# Substitutions in a minibinder against a bacterial DUF433 domain-containing protein

Target, a bacterial DUF433 domain-containing protein or one domain of it: MDHWIDCEAVERHPEVVSGAWVFRGTRVPVAALFESLRDDASIHDFLEWFPGIERWQIDAVLEYGASISGGTPVR

Starting binder, 80 residues: PIRMLSEEELRRHLRLAIIGLTDAPDDVTERMVDLGLRFVRGGDEEAFEALERLMEPDAFESFAKIIKWLRRYHLKAMAQ

Computed backbone of the complex, before any changes:
């Protein structure tokens, strides 16, 4: 969904992960966070695994994901 | 009880992790996924060592944490 364009925590580039949305400043796909949480990993685990990601970025992605699920931009 | 992850779910998790940690070509990425899966599901120490040789040190440090976590998860799911 192109609604990630309003999320400052993420970015996309055609040559990085085939244009998938990644956490800004990294190659880590946003999908990796959701897959980790789905597999019962904590946010703390995720941050330990990917040191280039900051907590505020995860918070922003989760808030943004919640808002677009209801069809609303990030508050 | 925790959910046992399917092979496809494990492969997806491993692939996303590798993509985030390294800029490897697709064929090398899939080799890393296969090796990761051998360690996670089977405790294959040779696969773990092959990953260490294949990956840059910082990437391997991070990936090792992930596959050890997934291994512990897998063993816990098996024991319930």
């Amino acid at each position: 969904m192109d609604h990630w364009i309003d999320c400052e925590a993420v970015e996309r580039h055609p040559e990085v992960v085939s244009g998938a949305w990644v956490f800004r400043g990294t190659r880590v796909p946003v999908a990796a966070l959701f897959e980790s949480l789905r597999d019962d990993a904590s946010i703390h685990d995720f941050l330990e695994w990917f040191p280039g990601i900051e907590r505020w970025q995860i918070d922003a992605v989760l808030e943004y994901g919640a808002s677009i699920s209801g069809g609303t931009p990030v508050r | 009880p925790i959910r046992m992850l399917s092979e496809e779910e494990l492969r997806r998790h491993l692939r996303l992790a590798i993509i985030g940690l390294t800029d490897a070509p697709d064929d090398v990425t899939e080799r890393m996924v296969d090796l990761g899966l051998r360690f996670v599901r089977g405790g294959d120490e040779e696969a773990f060592e092959a990953l260490e040789r294949l990956m840059e040190p910082d990437a391997f440090e991070s990936f090792a944490k992930i596959i050890k976590w997934l291994r512990r998860y897998h063993l816990k799911a098996m024991a319930q």

The site on the target combines nonpolar side chains (V17, P29, A32, W49 and F50) with acidic ones (E35, D39, D40 and E48) and the basic R27 and R38. The binder meets it with helix 1, the loops on either side of that helix, and helix 4.

All complexes are modeled and all binding outcomes are predicted from them, not measured. Each variant is built on and compared with the template, the best design up to that point.

## 1. R3D and W69N

Applied to this binder, R3D and W69N are predicted to be strongly detrimental to binding. In the template, loop residue R3 forms a salt bridge with target D39 while lying near the like-charged target R38. Binder W69, in helix 4, rests against target D40, A41 and W49. The variant has no reliable placement on the target. Reversing a charge beside D39 and removing a broad aromatic surface could each contribute. The template is unchanged.

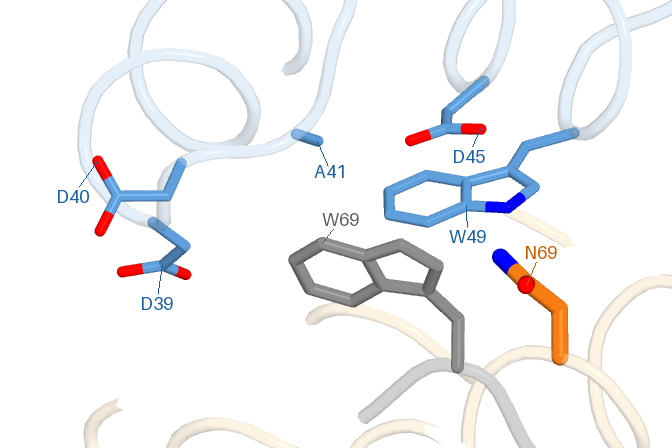
Binder W69N near target D39, D40, A41, D45 and W49, with the old side chain in gray, the new one in orange and target residues in blue. In every panel, a dashed line is a polar contact in that particular model; the description keeps to bonds found in a majority of the models.

## 2. L21R

Incorporating L21R is expected to reduce affinity sharply. Binder L21, in helix 1, makes a hydrophobic contact with target F50, whereas the arginine variant yields no dependable model of the complex. A long, charged side chain is probably costly to shield from water beside this nonpolar ring. L21 is retained.

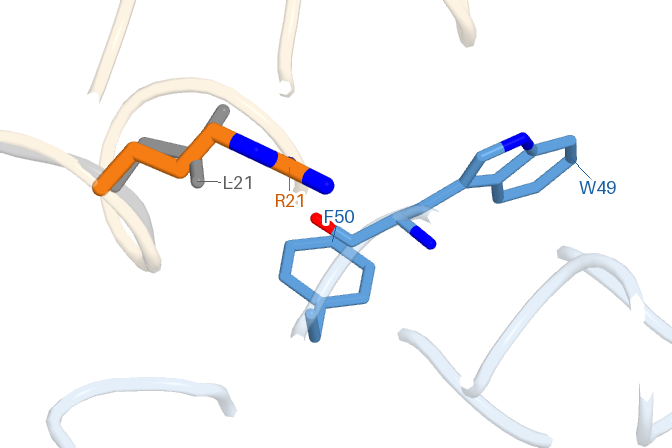
Binder L21R, overlaid on the template's pose, beside target W49 and F50.

## 3. E9Q and A17V

The variant carrying E9Q and A17V is predicted to be a much worse binder. In helix 1 of the template, E9 pairs with target R38 and A17 just grazes target F50. How the variant would dock is uncertain. Glutamine lacks the charge for a salt bridge, and branched valine may crowd a space that accommodates alanine, but the effects cannot be separated. Neither substitution is kept.

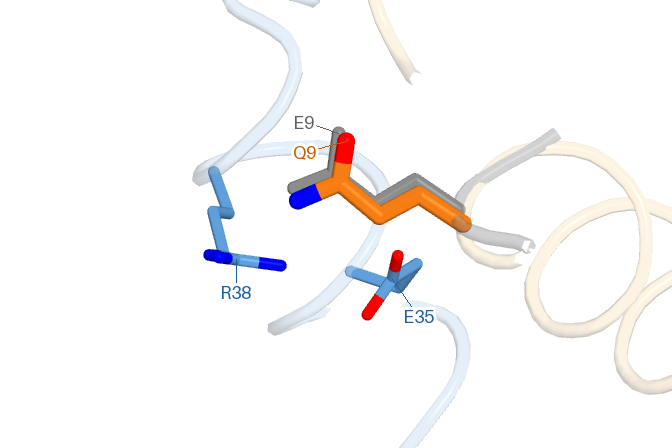
Binder E9Q, overlaid on the template's pose, with target E35 and R38.

## 4. L5Y

L5Y is a computed loss for binding. Binder L5 lies against target D39 from the loop before helix 1, and tyrosine keeps that contact while adding a hydrogen bond. Binder W69 also gains contact with D39. However, binder H13 loses its packing against target S36 and D39 and its hydrogen bond to S36. The larger ring may gain its own bond at the expense of a neighbor's fit. The template keeps L5.

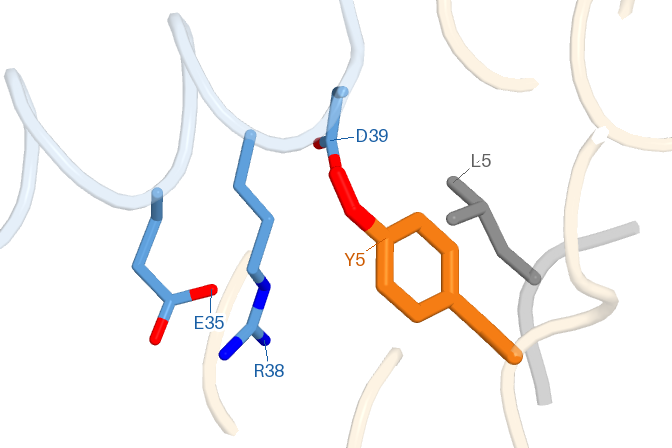
Binder L5Y with target E35, R38 and D39.

## 5. L21Y and W69I

Applied together, L21Y and W69I are predicted to be highly detrimental to binding. The template sets L21 against target F50 and W69 against target D40, A41 and W49, but the variant's contacts cannot be assigned with confidence. Both new side chains offer nonpolar surface, which suggests that shape also matters: tyrosine may be too bulky, or isoleucine too small to replace the flat indole. Both are discarded.

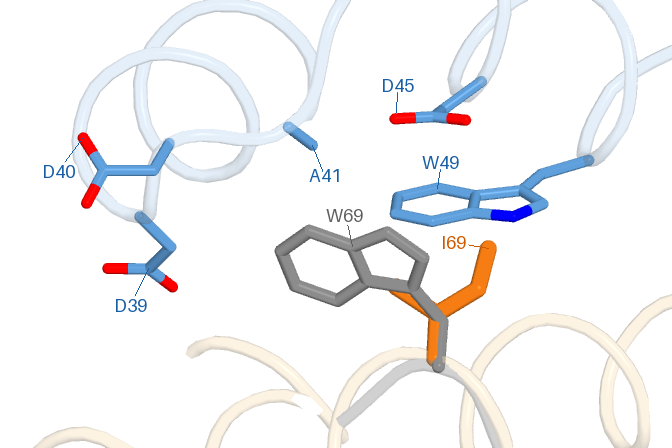
Binder W69I, overlaid on the template's pose, with target D39, D40, A41, D45 and W49.

## 6. D23Q and W69V

Incorporating D23Q and W69V is expected to lower affinity greatly. Binder D23, in the loop after helix 1, forms a salt bridge with target R27 that neutral glutamine cannot reproduce. Valine is probably too short to cover the patch around target W49 that tryptophan occupies. No credible bound arrangement emerges, as with the earlier pairs that replace W69, and the template stands.

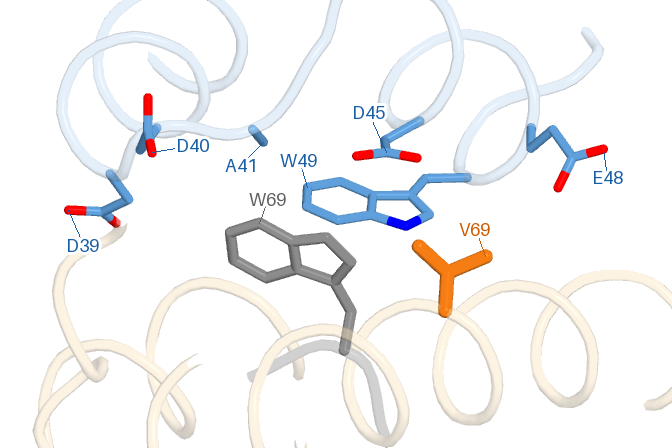
Binder W69V with target D39, D40, A41, D45, E48 and W49.

## 7. G20K

Modeling marks G20K as a far poorer binder. Binder G20, in helix 1, lightly brushes target R27, V28 and P29, and the lysine variant cannot be positioned with confidence. The absence of a side chain probably lets the helix approach this target loop closely. Lysine would add both bulk and a positive charge near R27. Glycine stays.

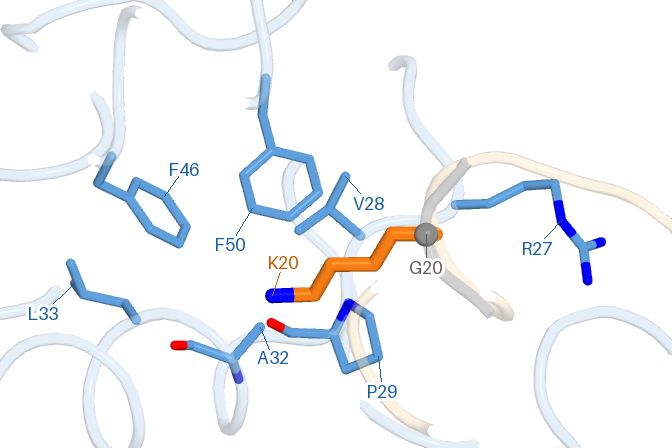
Binder G20K, overlaid on the template's pose, among target R27, V28, P29, A32, L33, F46 and F50.

## 8. D23Q and Y73A

D23Q with Y73A is roughly binding-neutral in the prediction. Binder Q23 still lies against target R27, although the salt bridge is gone, as is the backbone hydrogen bond between binder I19 and R27. In helix 4, alanine gives up the packing and hydrogen bond that Y73 makes with target D40.

These interactions appear dispensable, which points to W69V as the likelier cause of the loss in variant 6. With no advantage over the template, the pair is not carried forward.

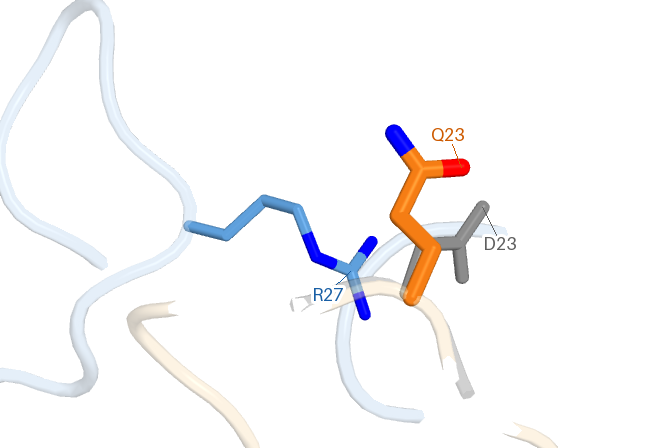
Binder D23Q beside target R27.

## 9. L16F and I19E

In this binder, L16F and I19E are predicted to be severely detrimental to binding. In helix 1 of the template, L16 contacts target P29, A31, A32 and E35, while I19 contacts target V17 and P29. The variant has no well-defined binding mode. Phenylalanine may overfill the space, and glutamate would put a charge against nonpolar side chains, so either could be responsible. Neither is adopted.

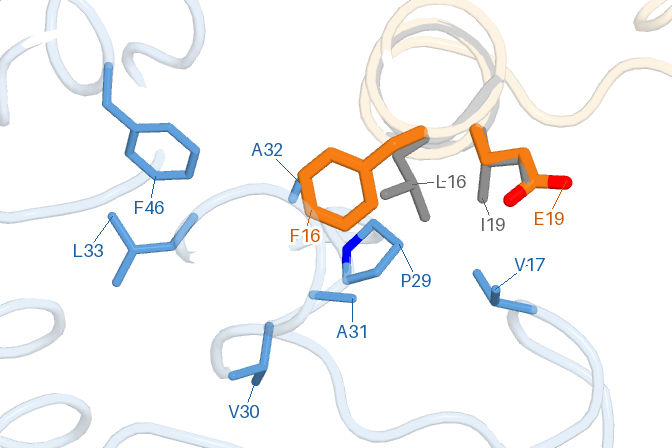
Binder L16F and I19E, overlaid on the template's pose, with target V17, P29, V30, A31, A32, L33 and F46.

## 10. A17G

Incorporating A17G is expected to boost affinity. Like alanine, glycine at this helix 1 position makes only glancing contact with target F50. Elsewhere, binder H13 loses its packing and hydrogen bond with target S36, and binder L16 loses contact with target A31. These changes do not explain the gain. Glycine usually destabilizes a helix, but removing the methyl group may ease the fit here. The A17G variant becomes the template.

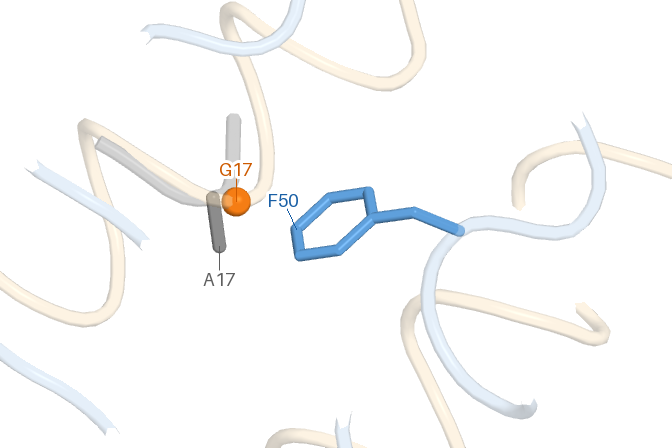
Binder A17G beside target F50.

## 11. G17L and I66V

The variant with G17L and I66V is computed to be a much weaker binder. Binder L17 now presses against target F50, while the shorter V66 in helix 4 keeps target W49 but loses F50. Binder H13 regains its hydrogen bond to target S36, L16 regains target A31, and W69 reaches target D39. Binder R12 and L16, however, both stop packing against target E35.

Leucine may shift helix 1 unfavorably, or valine may leave the aromatic patch poorly covered. Added contacts do not ensure a better prediction, and the template keeps G17 and I66.

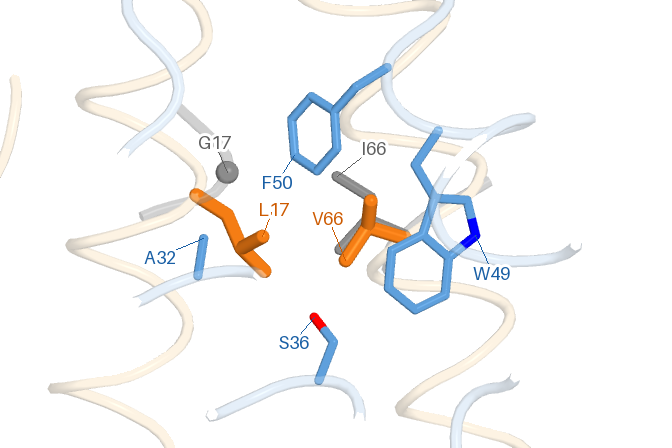
Binder I66V and G17L with target A32, S36, W49 and F50.

## 12. S62L

S62L is a large predicted loss for binding. Binder S62, in helix 4, hydrogen-bonds to the backbone of target W49, whereas the leucine variant gives no trustworthy complex. Leucine cannot make that bond, but its bulk so close to the target backbone may be the greater problem. Serine is retained.

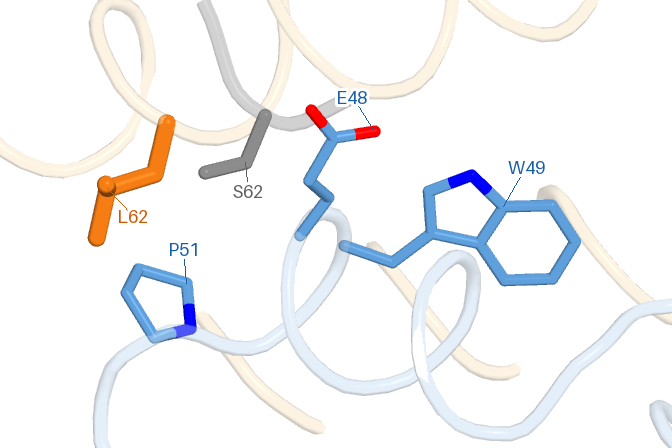
Binder S62L with target E48, W49 and P51.

## 13. R12G and L21D

Applied to the template, R12G and L21D are predicted to be very damaging to binding. Binder R12 lies along target E35 and forms a salt bridge with it, and binder L21 meets target F50. The variant's position on the target is unresolved. Glycine removes the ion pair and may loosen helix 1, while aspartate, like arginine in variant 2, brings a charge to a hydrophobic contact. Neither effect is isolated, and both substitutions are dropped.

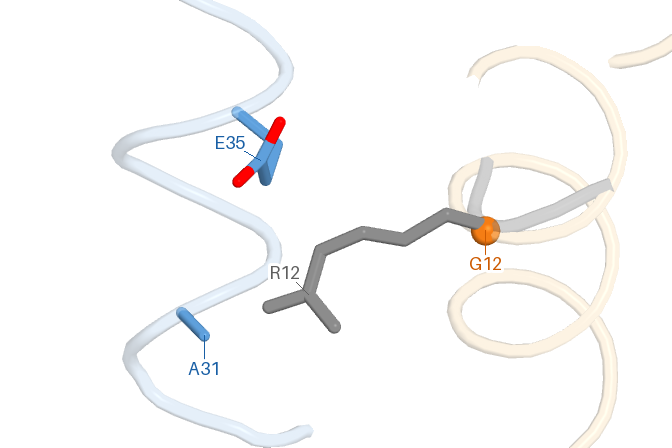
Binder R12G, overlaid on the template's pose, with target A31 and E35.

## 14. I19V and D27E

Incorporating I19V and D27E is expected to raise affinity. Binder V19 preserves isoleucine's contacts with target V17 and P29 and the backbone hydrogen bond to target R27, so the smaller branched side chain seems sufficient. Binder position 27, in helix 2, has no persistent target contact as either aspartate or glutamate. The contacts reveal neither the reason for the gain nor which substitution supplies it. Both join A17G in the template.

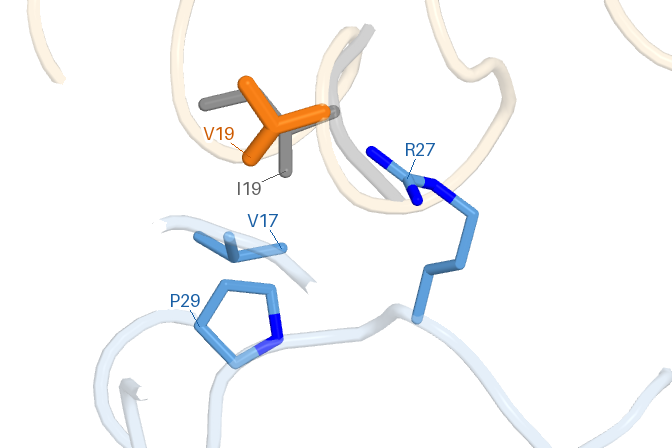
Binder I19V with target V17, R27 and P29.

## 15. G17E and G20Q

The combination of G17E and G20Q is modeled as a far worse binder. The template's two glycines only skim the target, G17 at F50 and G20 at R27, V28 and P29. With longer polar side chains, no convincing docked structure results. This agrees with limited room along this part of helix 1, although the pair does not show which position matters more. Both glycines remain.

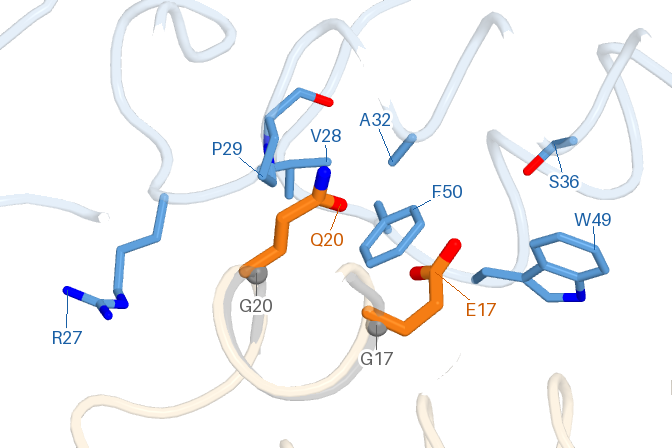
Binder G20Q and G17E, overlaid on the template's pose, with target R27, V28, P29, A32, S36, W49 and F50.

## 16. L16N and D23N

L16N with D23N is a predicted gain for binding. Binder L16 packs against target P29, A32 and E35, whereas N16 packs only against A32 and forms a hydrogen bond to E35. Binder N23 stays against target R27, with a hydrogen bond replacing the salt bridge. Elsewhere, binder W69 gains contact with target D39, binder R12 is no longer close to the like-charged target R38, and binder S62 loses its bond to the target W49 backbone.

A compact amide may suit the boundary between nonpolar A32 and acidic E35, and reduced charge repulsion may also help, but the credit belongs to the pair. Both substitutions are carried forward.

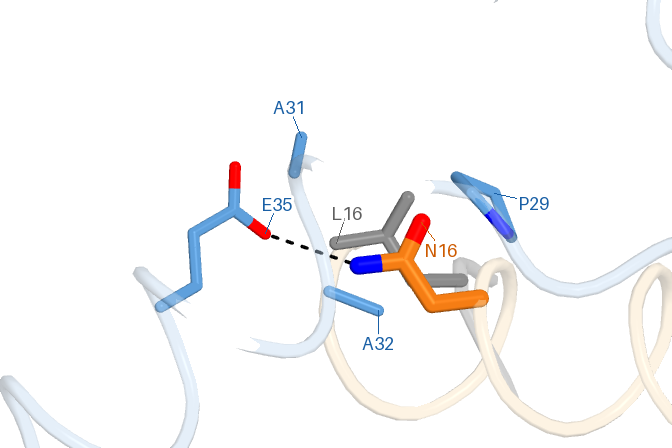
Binder L16N with target P29, A31, A32 and E35.

## The resulting design and the target's preferences

The best design overall carries L16N, A17G, I19V, D23N and D27E. It is predicted to bind far better than the starting binder, and its interface is modeled with confidence.

Final binder: PIRMLSEEELRRHLRNGIVGLTNAPDEVTERMVDLGLRFVRGGDEEAFEALERLMEPDAFESFAKIIKWLRRYHLKAMAQ

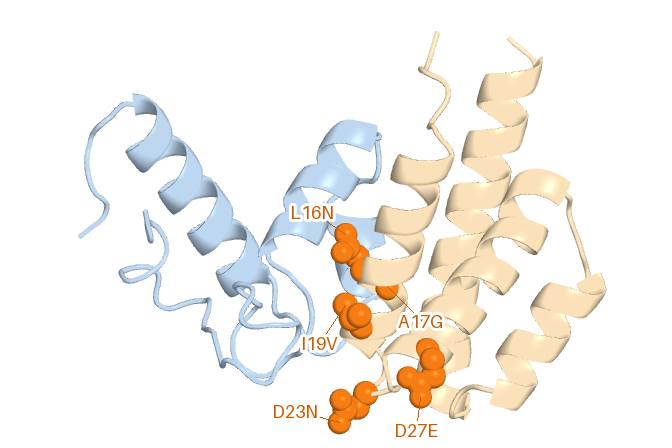
The whole final complex, with the target in pale blue, the binder in pale orange and side chains that differ from the start as orange spheres.

The predictions favor hydrophobic coverage of target W49 and F50 by binder L21, I66 and W69, with a modest branched side chain at position 19 against target V17 and P29. Charge at position 21 and smaller residues at 66 or 69 are best avoided, although the evidence for 66 and 69 comes only from paired substitutions.

They also favor small residues where the binder approaches closely: glycine at 17 and 20, and serine at 62. Every variant that enlarges one of these positions is predicted to bind much worse. The S62 hydrogen bond is absent from the final design, so size is the likelier requirement there.

Around this core, the favored design has polar partners for the target's charges. Binder R3 and H13 engage target D39, with L5 rather than tyrosine packed alongside. Binder R12 and N16 engage target E35, and a neutral amide at 23 suffices for target R27. Overall, the predictions favor keeping the hydrophobic anchors and using compact hydrogen-bonding side chains at 16 and 23, while avoiding extra bulk even where it creates new contacts.